Scientist: The target is a UPF0033 domain-containing protein from Gammaproteobacteria, and the starting design is a 74-residue minibinder. How does it sit?

Target: MSHQTLDMSGHNCPMPILKTKQALTAMNAKDTIEVICTDKGSTKDFIAFCNQTGNALISHSDQDNHFIFHIEKS

Starting design: SSDDEARAKVTKLVIKYLIKALDNGGYITEELLEEFREALKKIPPSPSIERYTENAIAVFEEILEKQKEKKKNG

Folding the sequences together gives this model.
């Protein structure tokens, strides 16, 4: 299993979703990615993204407009 | 809020069409982009919808353009 971090700070919808999808395409099952966002709508975006793509949203956090999503490729 | 709703509607379509592109070997086609534009037109317009729509289309167009460059070089 591998893990990587994708820093999307300062990027607006839909760039974080696009870049996350691109990264996931290159990943293997059970690999994980941490995505860092600063857009307040990001939590809803990534919940919808994971639900629709079947990848697992392991956890997420929200601190001072920094949003971190831990996603596991299914 | 109305901005949150606009973002959610556009993001849902973005994710749907990214998934369709993956089913097509990861390729966005001119036809797929046109289907995406038509789907976006069905969303009732607002300043927020227009802003998110423009961003999403620009991202898809950039992907399509990069695909054409790879074909020329490959």
């Amino acid at each position: 299993m591998s893990h990587q971090t994708l820093d999307m700070s300062g990027h607006n919808c839909p760039m974080p979703i696009l870049k996350t999808k691109q990264a996931l395409t290159a990943m293997n099952a059970k690999d994980t990615i941490e995505v860092i966002c600063t857009d307040k709508g990001s939590t809803k975006d990534f919940i919808a993204f994971c639900n629709q793509t079947g990848n697992a949203l392991i956890s997420h956090s929200d601190q001072d407009n920094h949003f971190i999503f831990h996603i596991e490729k299914s | 809020s109305s901005d949150d709703e606009a973002r959610a509607k556009v993001t849902k379509l973005v994710i749907k069409y990214l998934i369709k592109a993956l089913d097509n070997g990861g390729y966005i086609t001119e036809e797929l982009l046109e289907e995406f534009r038509e789907a976006l037109k069905k969303i009732p317009p607002s300043p927020s919808i227009e802003r998110y729509t423009e961003n999403a289309i620009a991202v898809f167009e950039e992907i399509l353009e990069k695909q054409k460059e790879k074909k020329k070089n490959g």

Colleague: Structures and outcomes here are computed, not measured, with binding changes reflecting how a structure prediction model scores each variant's interface.

On the binder's first helix, Arg7 forms salt bridges with target Asp39 and Asp45. Val14, Ile15, Leu18, Ile19 and Leu22 make a nonpolar stripe against target Pro14, Leu18, Lys21, Ala48, Phe49, Gln52 and Thr53. The third helix adds Tyr52, Val59 and Ile63 over target Cys13, Pro14 and Leu18. Each mutant is built on and compared with the best design so far, the reference. Residues are the binder's unless I assign them to the target.

Scientist: What does Ile19Arg/Ile63Met do?

Colleague: It is predicted to bind worse. Ile19 lies against target Gln52 and Thr53, and Ile63 against target Leu18, but the mutant cannot be placed reliably. Longer, more flexible side chains may fit poorly, though either mutation could be responsible.

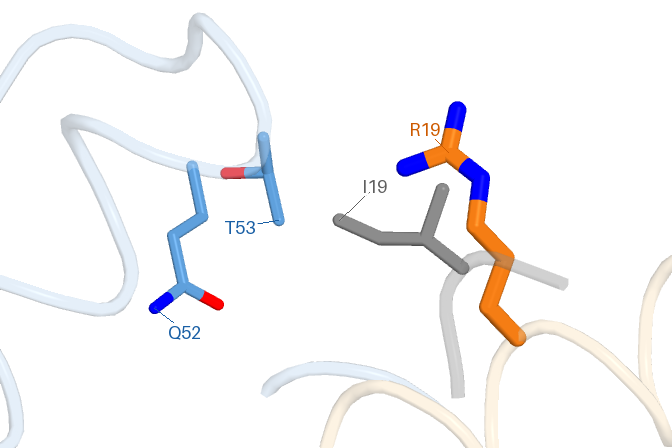
Ile19Arg near target Gln52 and Thr53, with the old side chain gray, the new one orange and target residues blue. Here and below, any dashes link polar atoms that lie close in one sampled model; the discussion ignores those that don't recur across predictions.

Scientist: And Val14Ile/Leu40Ala?

Colleague: Predicted binding is improved, and this becomes the reference. Position 14 still rests on target Pro14, perhaps more snugly with an extra carbon. Position 40, on the second helix, makes no lasting target contact either way, but its contribution cannot be separated out.

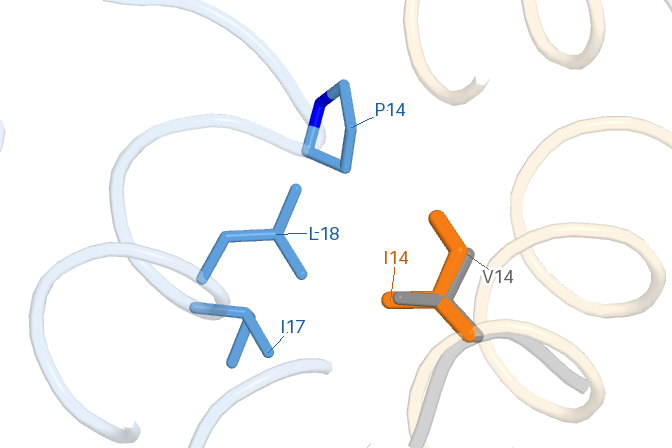
Val14Ile beside target Pro14, Ile17 and Leu18.

Scientist: How about Leu18Ile/Ile19Val?

Colleague: Predicted binding is essentially unchanged, so the reference stays. Ile18 keeps target Leu18 and Lys21 and adds target Ile17, while the shorter Val19 loses target Gln52 and only grazes target Thr53. Gain and loss may cancel.

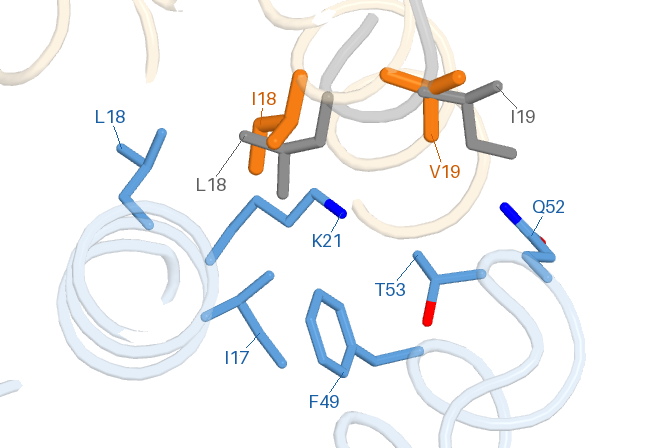
Leu18Ile/Ile19Val among target Ile17, Leu18, Lys21, Gln52 and Thr53.

Scientist: What happens with Arg7Asn/Ile14Met?

Colleague: The modelled interaction gets weaker, and the mutant's placement is uncertain. Neutral asparagine cannot reproduce Arg7's salt bridges to the target aspartates, a plausible cost, although methionine might also sit less well on target Pro14.

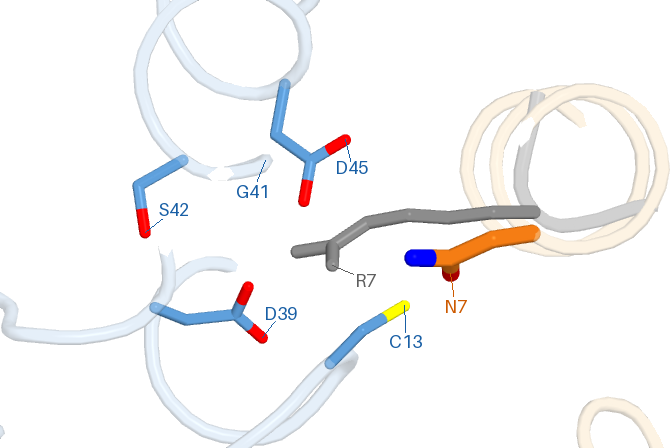
Arg7Asn, overlaid on the earlier design's pose, near target Cys13, Asp39, Gly41 and Asp45.

Scientist: And Arg7Trp/Tyr27Phe?

Colleague: It is far less likely to bind, by the model, which finds no dependable arrangement. Tyr27 is a loop residue without steady target contact, so suspicion falls on putting a bulky, uncharged ring where arginine meets the acidic patch.

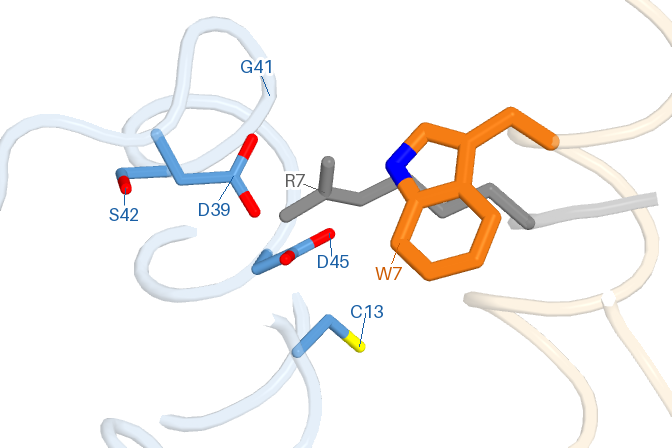
Arg7Trp near target Cys13, Asp39, Gly41 and Asp45.

Scientist: What about Leu18Glu/Tyr52Lys?

Colleague: Predicted binding is reduced, with no trustworthy pose. Binder Leu18 lies against target Leu18 and Lys21, and Tyr52 covers target Cys13. Burying charges on these largely nonpolar surfaces is probably costly, even with a target lysine near the glutamate.

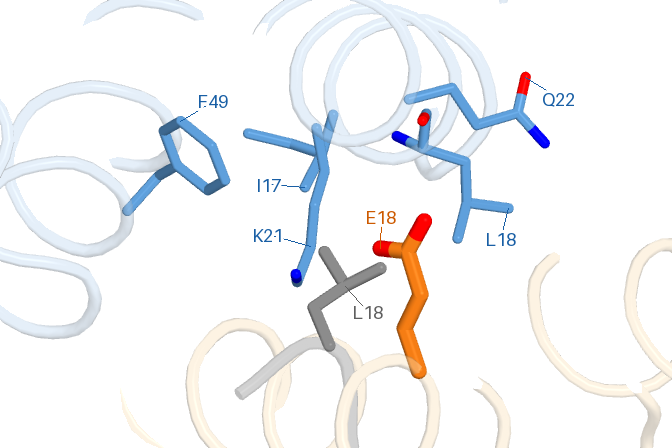
Leu18Glu among target Ile17, Leu18, Lys21, Gln22 and Phe49.

Scientist: How does Ile14Leu/Tyr27Phe fare?

Colleague: It is about level by the score, and is not kept. Leu14 reaches target Ile17 and Leu18 as well as target Pro14, while Phe27 stays off the interface. Asn55 gains a hydrogen bond to the target Cys13 backbone and Glu62 a salt bridge to target Lys19, but Val59 leaves target Pro14. Extra contacts need not help. Phe27 being tolerated here also points toward Trp7 as the earlier problem.

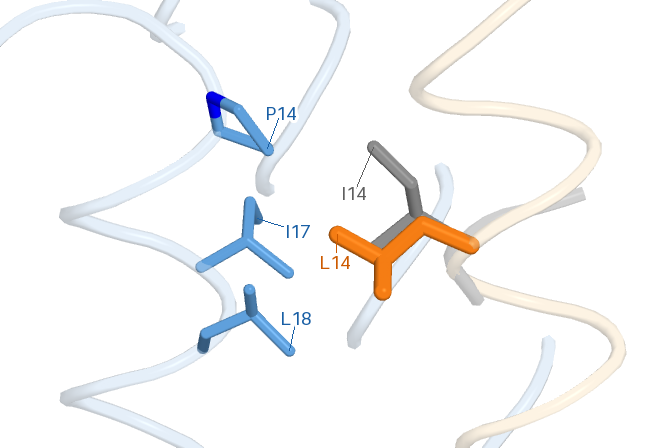
Ile14Leu beside target Pro14, Ile17 and Leu18.

Scientist: And Ala21Val/Asn55Trp/Phe60Asn?

Colleague: It is predicted to bind much worse, and its pose is unresolved. In the reference, Ala21 brushes target Lys21, Asn55 skims target Cys13 and Pro14, and Phe60 leans on target Leu18. The enlarged side chains may crowd the interface, and Asn60 gives up hydrophobic surface. Any of these could contribute.

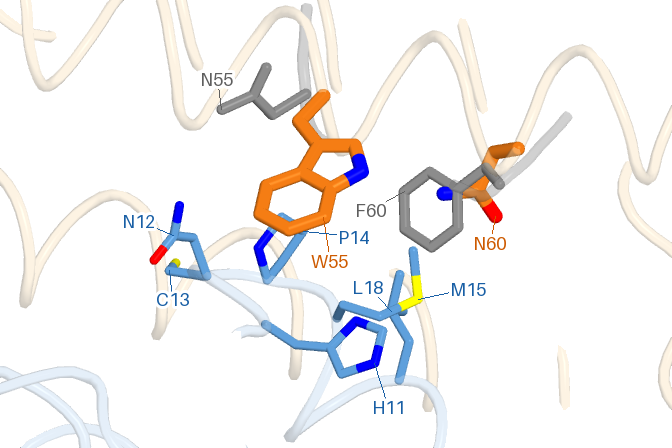
Asn55Trp/Phe60Asn near target Asn12, Cys13, Pro14, Met15 and Leu18.

Scientist: What does Leu22Met/Asn55Asp do?

Colleague: The modelled interaction holds about steady, and the reference stands. Methionine meets target Lys21 as leucine does, and aspartate, like the similarly sized asparagine, only skims target Cys13 and Pro14.

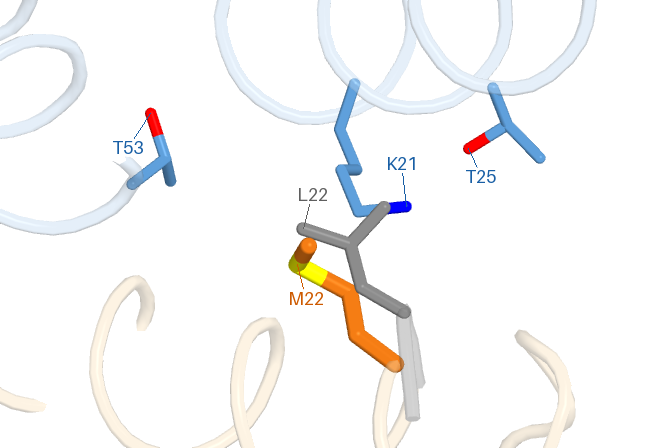
Leu22Met near target Lys21, Thr25 and Thr53.

Scientist: How about Leu18Ile/Leu22Val/Leu32Glu?

Colleague: This mutant is predicted to bind better and becomes the reference. Ile18 again adds target Ile17, Val22 touches target Gln22 as well as target Lys21, and position 32 remains off the interface. Asp23 gains a salt bridge to target Lys21, although Arg7 loses target Asp39 and Gly41, and Val59 loses target Met15. The beta-branched side chains may seat the helix more favorably, but no mutation is isolated.

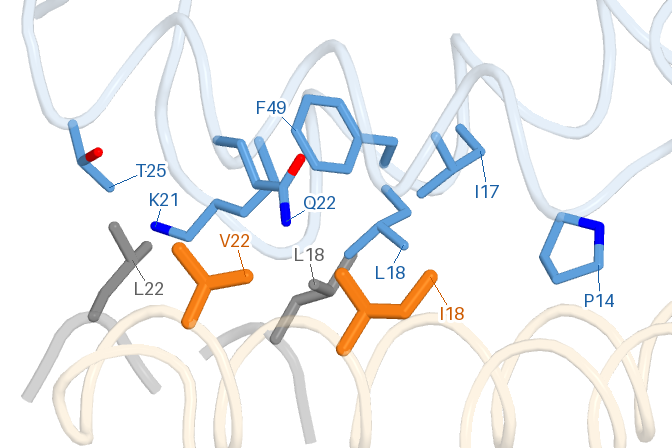
Leu18Ile/Leu22Val among target Pro14, Ile17, Leu18, Lys21 and Gln22.

Scientist: And Ile15Ala/Ile18Val/Val22Ser?

Colleague: Predicted binding is sharply reduced, with no reliable docking. All three side chains shrink, probably hollowing out the stripe where Ile15 meets target Ala48, Phe49 and Gln52, and where Ile18 and Val22 meet the target helix around its Lys21.

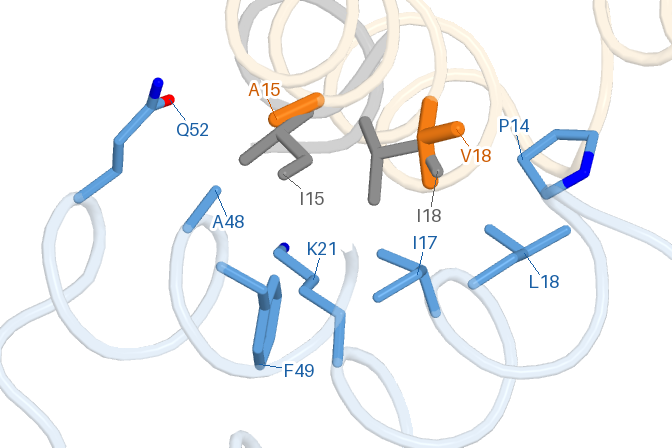
Ile15Ala/Ile18Val among target Ile17, Leu18, Lys21, Ala48, Phe49 and Gln52.

Scientist: What about Ile15Leu/Lys16Arg/Val59Leu?

Colleague: It is about as likely to bind, by the model, so the reference stays. Leu15 keeps its predecessor's partners and adds target Ile17, Arg16 grazes target Gln52 as lysine does, and Leu59 moves from target Pro14 to target Met15 and Leu18. Ile18 and Tyr52 pick up that proline, though Ile18 loses target Lys21. The nonpolar packing seems to redistribute without net benefit.

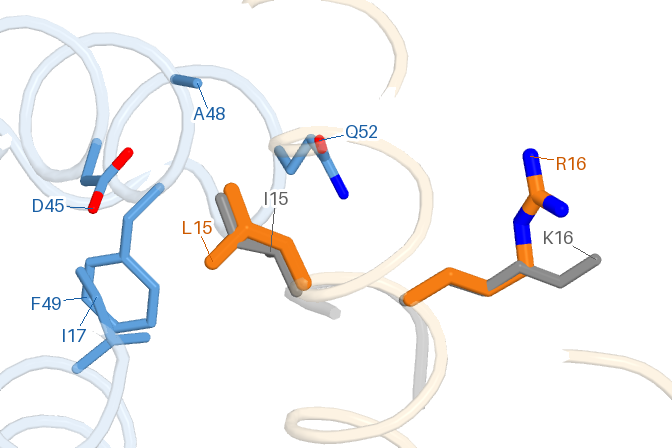
Ile15Leu/Lys16Arg near target Ile17, Ala48, Phe49 and Gln52.

Scientist: What happens with Ile19Val/Glu50Ile?

Colleague: The modelled interaction gets stronger, and both mutations carry forward. Val19 trades target Gln52 and Thr53 for target Lys21, while position 50 has no lasting target contact before or after. Arg7 and Asn55 gain hydrogen bonds to the backbones of target Gly41 and Cys13, respectively, and Ile18 gains target Pro14 as Ala56 loses it. The binder may settle differently, but Val19 also appears in an earlier neutral mutant, so context or Ile50 could matter.

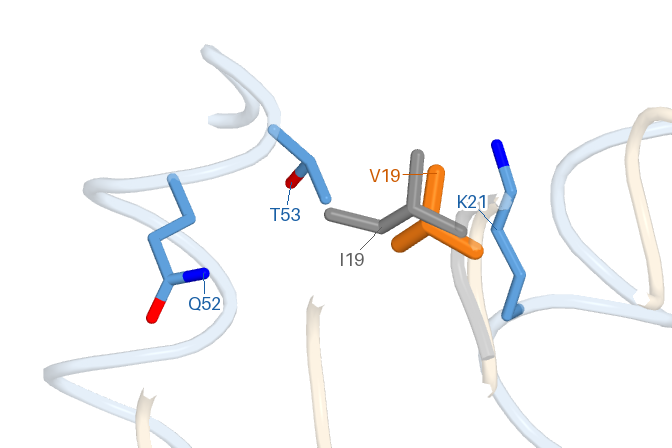
Ile19Val near target Lys21, Gln52 and Thr53.

Scientist: And Lys12Arg/Ile49Leu?

Colleague: It is far inferior by the score. Arg12 preserves the packing and backbone hydrogen bond with target Gln52, and position 49 stays off the interface. The hydrogen bonds just gained by Arg7 and Asn55 disappear, while Tyr52 gains one to target Asp45 and Ala56 regains target Pro14. Those losses may matter, but the contacts don't explain so large a drop.

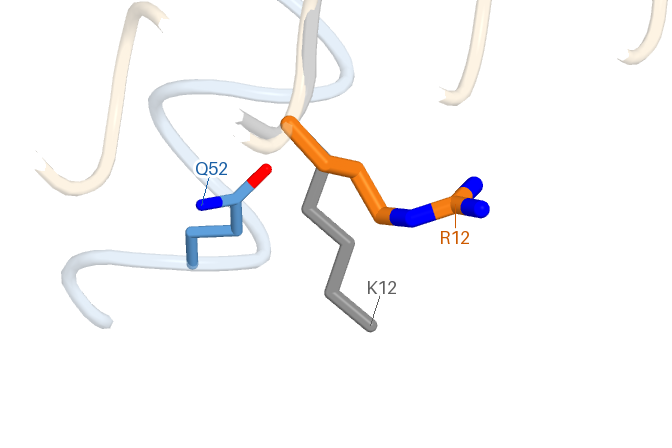
Lys12Arg beside target Gln52.

Scientist: How does Tyr17Phe/Ile18Val fare?

Colleague: It is predicted to bind worse. Neither ring at 17 steadily touches the target. Val18 keeps target Ile17 and Leu18 but loses target Pro14, and Ile14 shifts from that proline to target Cys13. Less packing around the proline is a plausible cause.

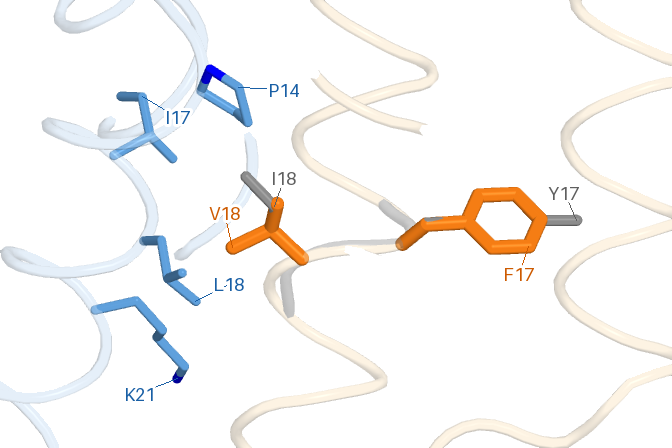
Tyr17Phe/Ile18Val with target Pro14, Ile17, Leu18 and Lys21.

Scientist: What about Val19Ala/Val22Ala/Asn55Thr?

Colleague: The modelled interaction gets much weaker, leaving no credible pose. Alanines offer less surface than the valines against target Lys21 and Gln22, and threonine may not reach the target Cys13 backbone as asparagine does. Their effects cannot be separated.

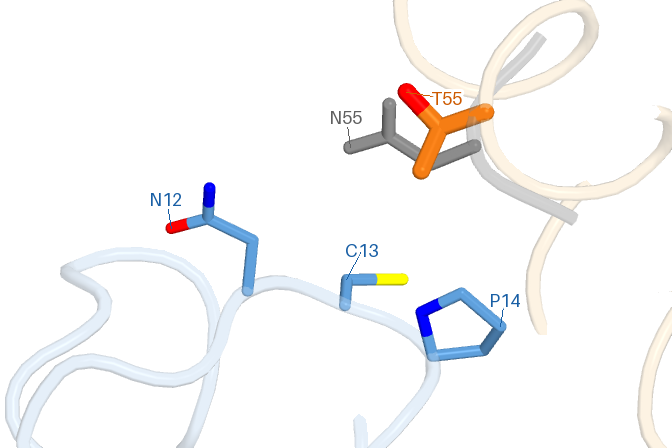
Asn55Thr, overlaid on the earlier design's pose, near target Asn12, Cys13 and Pro14.

Scientist: Which design comes out best overall?

Colleague: The one carrying Val14Ile/Leu18Ile/Ile19Val/Leu22Val/Leu32Glu/Leu40Ala/Glu50Ile. It is predicted to bind far better than the start, with a confidently modelled interface.

Final design: SSDDEARAKVTKLIIKYIVKAVDNGGYITEEELEEFREAAKKIPPSPSIIRYTENAIAVFEEILEKQKEKKKNG

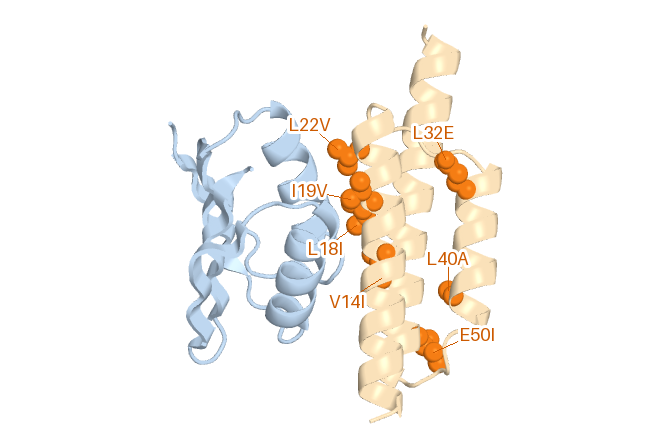
The whole final complex, with the target pale blue, the binder pale orange and side chains that differ from the start as orange spheres.

Scientist: So what does this target want from a binder?

Colleague: The predictions favor a stripe of branched, nonpolar side chains on the first helix: Ile14 on target Pro14; Ile15 on target Ala48, Phe49 and Gln52; Ile18 across target Pro14, Ile17 and Leu18; and Val19 and Val22 against target Lys21. Leucine appears tolerated at 14 and 15. From the third helix, Tyr52 and Val59 cover target Cys13 and Pro14.

Around that stripe, they favor complementary polar groups: Arg7 with target Asp45, Asp4 with target Lys44, Asp23 with target Lys21, Asn55 with the target Cys13 backbone, and the Lys12 backbone with target Gln52.

They disfavor losing the charge at 7, putting charges at 18, 19 or 52, trimming the stripe toward alanine or serine, shortening 18 to valine, and combining bulk at 55 with a polar residue at 60. Even the conservative Lys12Arg/Ile49Leu fares badly. These lessons are inferred from combined mutations, and every predicted gain includes a change off the interface, so the rest of the binder may matter too.